Editing a minibinder against an Agrococcus DUF1540 protein

The target is a DUF1540 domain-containing protein from Agrococcus, or possibly one domain of it.

Target sequence: MTIEQLPTVTSCSATDCGYNHDGCHAPAITVGGDGAGCATFLPLGIDGGLPKVISHVGACQRTECVHNQSALCLAGEVRIAGGQGTAHCETYEAA

Starting binder sequence: HSPSLKEIKNFVENFLKKYFEENGISKIHQDILILDVAQKMETYKKFGLSKEVLRQLIAFLLKQYGIKDVDKIADEIIEAFEKLIQ

Modelled complex:
Amino acid sequence: MTIEQLPTVTSCSATDCGYNHDGCHAPAITVGGDGAGCATFLPLGIDGGLPKVISHVGACQRTECVHNQSALCLAGEVRIAGGQGTAHCETYEAA
Amino acid sequence: HSPSLKEIKNFVENFLKKYFEENGISKIHQDILILDVAQKMETYKKFGLSKEVLRQLIAFLLKQYGIKDVDKIADEIIEAFEKLIQ
């Protein structure tokens, strides 16, 4: 498996995240914590994104999700939602 | 005793410091990369991410920020991490 085969983050509404510049610019996010949070989230307006990167879900700690296999996401694509200093995976579905 | 994310971050920072200096990585990118690598290592240790995927993710992340020789660095940091958690 190559990293380019991991699902892409196709949208993110957490506009207060430092990776969000009309979509996520983090190369490989980690999903984890309560509510399937985006653990990669950058608070406080820190500019962390890379200008020309396709964002992928690199790892997911929510092992109960129907898309999770060995801490990887096997969904076709992933959507992230958020606001007010948090973000979470909308594609999460507990088995 | 499993290391905390904070302990893993400190390990990653100390290990990568020389490579950040050699490759001229900004402080903002250093802090971002430390957290991101540490979270992948936490996922490996605590959530079943495979060692081979961890290696590929670390090499991929380092490469995105302009670090060279990333496959060697990824192998080295994982070997050192395994000694830490013995």

Every structure and binding effect described here is a computational prediction, not a measurement.

Would you expect Phe47→Leu and Leu49→Ile to loosen the predicted hold of the template, meaning the best binder so far?

Result: Yes, greatly, so the starting binder remains the template. Its Phe47, in helix 2, rests against target Gln61, and its loop residue Leu49 against target Ala71 and Leu72. The mutant cannot be placed reliably on the target, so neither edit can be singled out.

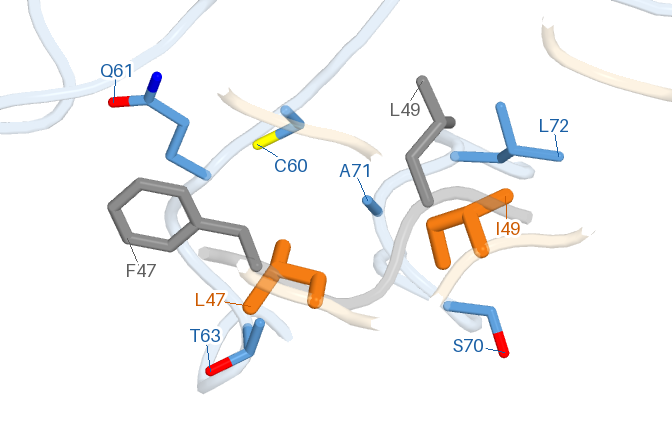
Phe47→Leu and Leu49→Ile near target Gln61, Ala71 and Leu72, with old side chains gray, new ones orange and target residues blue. Dashes in these pictures mark polar contacts in a single prediction; the discussion ignores those that don't recur across predictions.

Do Asp36→Pro, Leu49→Met and Tyr65→Leu improve or worsen predicted binding?

Result: They worsen it, and the template stays. Binder Met49 trades target Ala71 and Leu72 for Ala59, while Leu65 only grazes target Leu50, which the tyrosine lay against. Proline may also strain helix 2, since it cannot donate a backbone hydrogen bond.

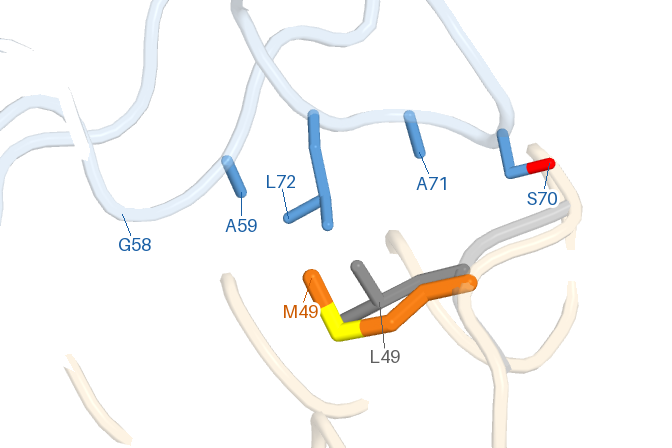
Leu49→Met near target Ala59, Ala71 and Leu72.

Following Val53→Asn and Gln56→Met, how does predicted binding compare with the template's?

Result: The mutant binds better and becomes the template. In helix 3, Gln56 hydrogen-bonded to the backbone of target Met1, whereas Met56 lies along target Met1, Thr2 and Ile3. That flexible, nonpolar side chain may outweigh Asn53's fainter contact with target Leu72, though neither edit is tested alone.

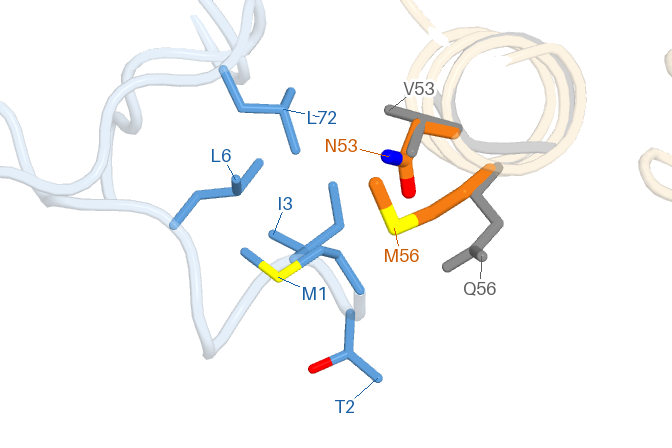
Gln56→Met and Val53→Asn near target Met1, Thr2, Ile3 and Leu72.

What does Ile32→Gln do to predicted affinity?

Result: It raises it, and Gln32 is carried forward. Ile32, in helix 2, sat against target Leu42 and Gly48. Glutamine touches target Tyr19 and Gly48 and hydrogen-bonds to the backbone of Gly49. This glycine-rich loop leaves backbone exposed, which probably rewards an amide over a purely nonpolar side chain.

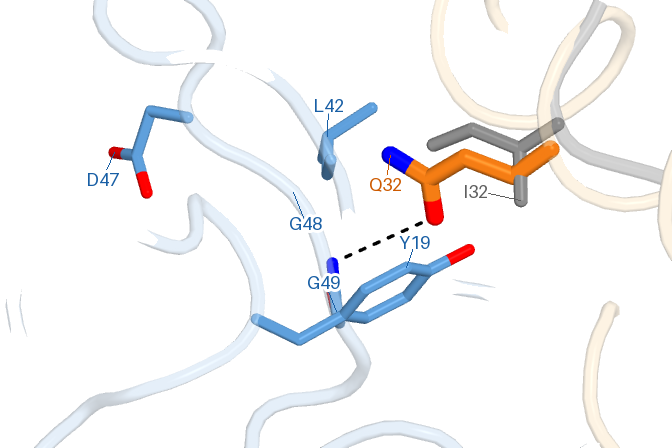
Ile32→Gln near target Tyr19, Leu42, Gly48 and Gly49.

Would you expect Gln39→Glu and Lys40→Gln to loosen the modelled hold?

Result: Yes, it loosens, and both edits are dropped. Binder Glu39 hydrogen-bonds to target Thr30 and Thr40 but loses glutamine's bond to the Ala39 backbone, perhaps because a carboxylate has no hydrogen to donate. Binder Gln40 keeps a bond to target Thr30 but gives up lysine's contacts with Ala28, Gly58 and Ala59. Either change could be responsible.

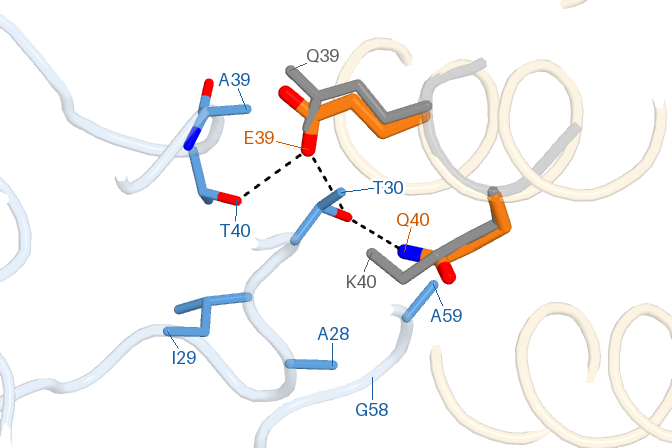
Gln39→Glu and Lys40→Gln near target Ala28, Thr30, Ala39 and Thr40.

Can you tell whether His29→Phe and Gln32→Arg improve or worsen computed binding?

Result: They worsen it, so the template is unchanged. Binder Arg32 still meets target Tyr19 and Gly48, but its backbone partner switches from Gly49 to Asp47. Binder Phe29 loses histidine's light touch on target Gly49 and Leu50. Glutamine's shorter reach may suit this loop better, although the edits are not separated.

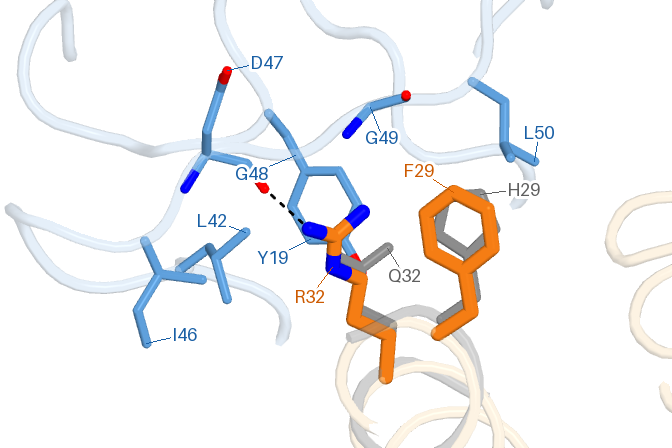
Gln32→Arg and His29→Phe near target Tyr19, Asp47, Gly48 and Gly49.

After Leu35→Arg, Val37→Ile and Ala59→Val, how does the binder compare with the template in predicted binding?

Result: It binds better, and all three edits enter the template. Leu35, in helix 2, only brushed target Ala39. Arg35 lies against target Thr40 and hydrogen-bonds to the backbone of Ala39, Thr40 and Phe41, a natural role for a long side chain rich in donors. Binder positions 37 and 59 make no lasting target contact, so arginine is the likeliest contributor.

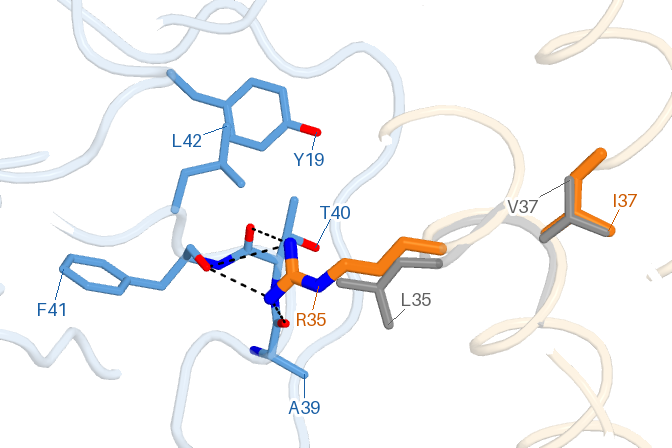
Leu35→Arg and Val37→Ile, with target Ala39, Thr40 and Phe41.

What do Ile34→Thr, Asp36→Glu and Leu84→Phe do to predicted affinity?

Result: They leave it about the same and are not kept. Binder Asp36 only skimmed the target, while the longer glutamate hydrogen-bonds to target Tyr19, with no evident benefit. Binder positions 34 and 84 stay out of the interface.

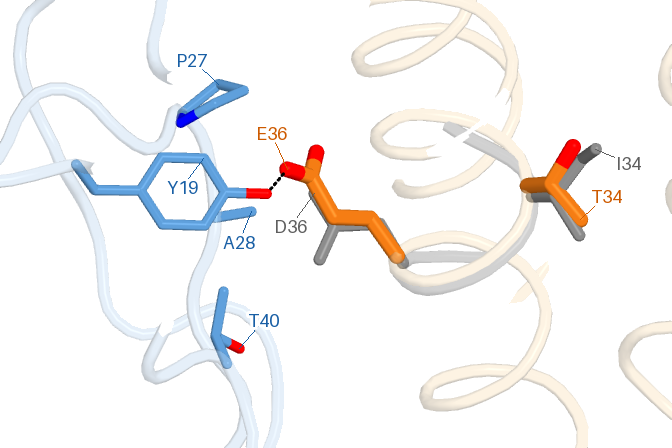
Asp36→Glu and Ile34→Thr, with target Tyr19, Pro27, Ala28 and Thr40.

Would you expect Glu13→Lys and Lys40→Leu to loosen the predicted hold?

Result: No, the hold is about unchanged, and the template stays. Binder position 13 lies away from the target. Leu40 loses lysine's hydrogen bonds to target Ala28 and Thr30 and only grazes Thr30 and Ala59. The contacts do not explain why this costs so little, but the result suggests that Glu39 may have mattered more than Gln40 earlier.

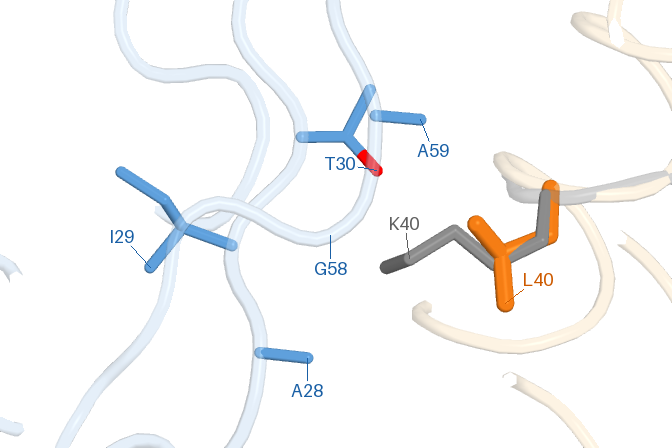
Lys40→Leu near target Ala28, Thr30, Gly58 and Ala59.

Do Phe47→Leu and Phe60→Ser improve or worsen modelled binding?

Result: They worsen it and are discarded. Binder Leu47 still meets target Gln61 and adds Thr63. In helix 3, Phe60 covered target Ile3, Pro27 and Ala28, but serine reaches only Ile3, and binder Gln64 also slips off Pro27. Uncovering this nonpolar patch seems the likelier cause.

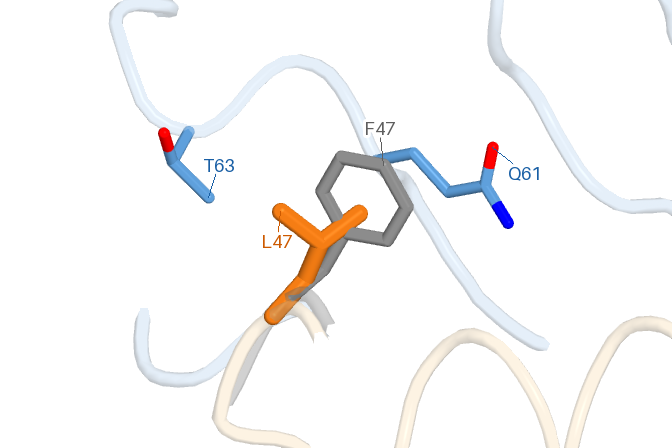
Phe47→Leu near target Gln61 and Thr63.

Following Asp36→Glu alone, how does predicted binding compare with the template's?

Result: It is comparable, so Asp36 stays. Glutamate again hydrogen-bonds to target Tyr19, and binder Gln39 gains a bond to target Thr40. Such bonds may merely repay the cost of taking polar groups out of water.

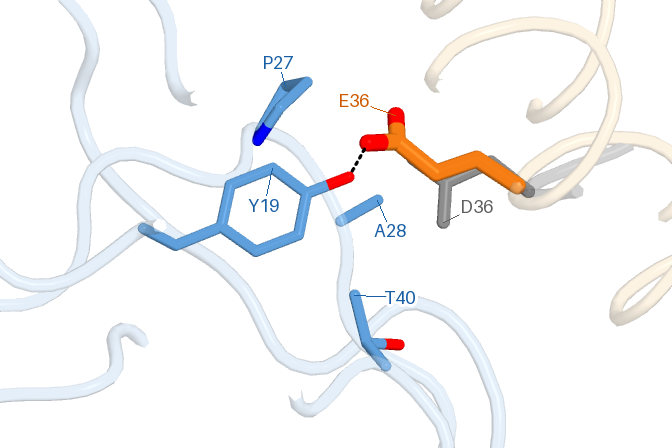
Asp36→Glu near target Tyr19, Pro27, Ala28 and Thr40.

What do Asp31→Tyr and Gln39→Asn do to computed affinity?

Result: They raise it, and this mutant becomes the template. Binder Asp31 made no regular contact, whereas Tyr31 leans on target Leu42, and binder Ile28 now meets target Ile46. Asn39 preserves glutamine's contact with target Thr30 and its bond to the Ala39 backbone. Although binder Arg35 loses some contacts, the added nonpolar burial plausibly compensates; neither edit is isolated.

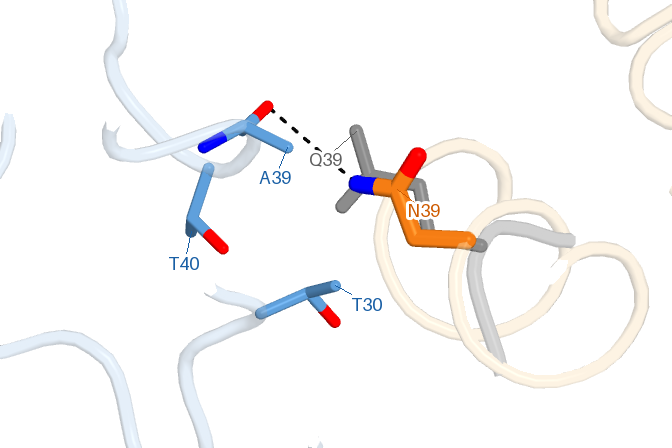
Gln39→Asn near target Thr30, Ala39 and Thr40.

Would you expect Leu49→Lys to loosen the modelled hold?

Result: Yes, greatly, and Leu49 is retained. Leucine nestled against target Ala71 and Leu72, while lysine finds no stable partner. A charged side chain probably suits this nonpolar spot poorly. The earlier mutants with isoleucine or methionine here also lost ground, so shape may matter too, although both carried other edits.

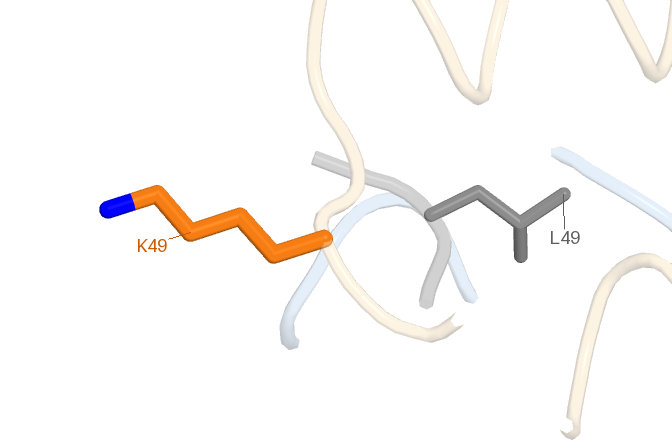
Leu49→Lys, with the old binder overlaid on the new pose and no target residue near enough to draw.

Can you tell whether Arg35→Leu improves or worsens predicted binding?

Result: It worsens it, so arginine stays. Binder Arg35 hydrogen-bonded to the backbone of target Thr40 and Phe41; leucine cannot, and only brushes Ala39 and Thr40. This lone reversal shows that arginine helps the prediction, probably through those bonds.

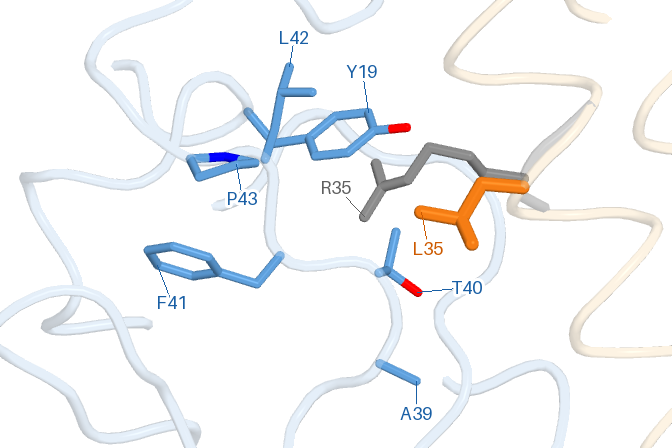
Arg35→Leu near target Ala39, Thr40 and Phe41.

After Lys9→Gln, Ile34→Thr and Asp36→Glu, how does the binder compare with the template in computed binding?

Result: It binds comparably, and the edits are left behind. Binder positions 9 and 34 make no lasting target contact. Glu36 replaces aspartate's faint contacts with hydrogen bonds to target Thr30 and Thr40, while binder Leu61 loses target Pro27 and Tyr65 gains it.

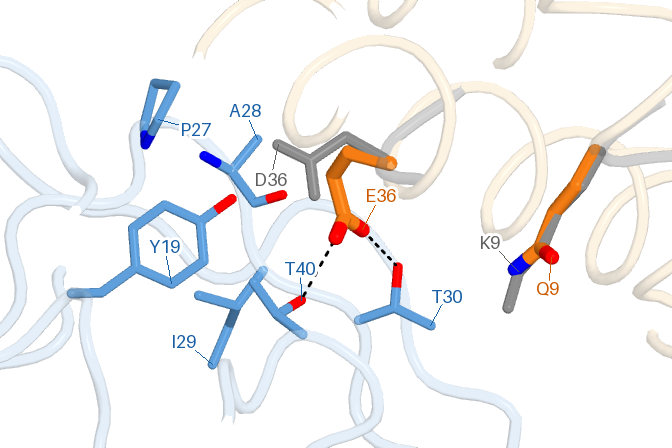
Asp36→Glu and Lys9→Gln, with target Tyr19, Thr30 and Thr40.

What does Asp36→Glu by itself do to this template's predicted affinity?

Result: It leaves it essentially alone, and the template stands. Binder Glu36 rests against target Thr40 and hydrogen-bonds to it. Glutamate's partners vary between mutants without any gain, suggesting that none of these bonds is an anchor.

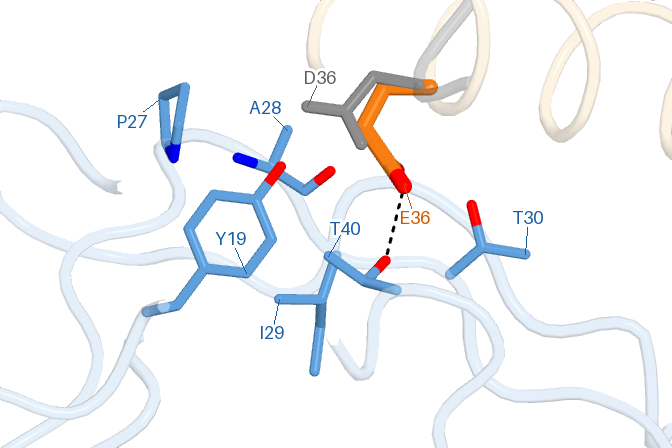
Asp36→Glu near target Tyr19, Pro27, Thr30 and Thr40.

The best design overall is the template formed by Asp31→Tyr and Gln39→Asn, which also carries Ile32→Gln, Leu35→Arg, Val37→Ile, Val53→Asn, Gln56→Met and Ala59→Val. It is predicted to bind far better than the starting binder, and its interface is modelled with confidence.

Final binder sequence: HSPSLKEIKNFVENFLKKYFEENGISKIHQYQLIRDIANKMETYKKFGLSKENLRMLIVFLLKQYGIKDVDKIADEIIEAFEKLIQ

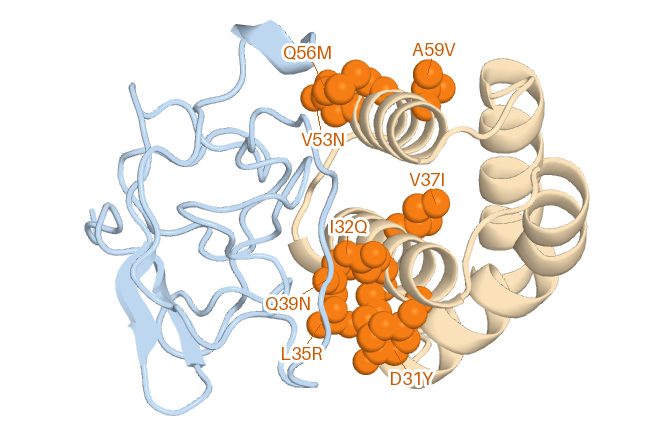
The final complex, with the target pale blue, the binder pale orange and side chains that differ from the start as orange spheres.

Against this target, the predictions favor hydrogen-bond donors on helix 2 that reach exposed loop backbone. The best supported are binder Gln32, facing target Gly49, and Arg35, facing target Thr40 and Phe41. An amide at binder position 39 similarly serves target Ala39. Binder Glu42 and Thr43 hydrogen-bond to target Gln61, but their importance is untested.

Around these bonds, the predictions favor nonpolar contact, most clearly binder Leu49 against target Ala71 and Leu72. With support only from combined edits, they also favor binder Phe60 over target Ile3, Pro27 and Ala28, Met56 along the target's first residues, and Tyr31 beside target Leu42.

They disfavor lysine at binder position 49 and leucine at 35 and, less certainly, serine at 60, glutamate at 39, arginine at 32 and proline at 36. Glutamate at 36 brings no predicted gain, and Lys40 appears replaceable by leucine, so a modelled hydrogen bond alone is weak evidence that a position matters.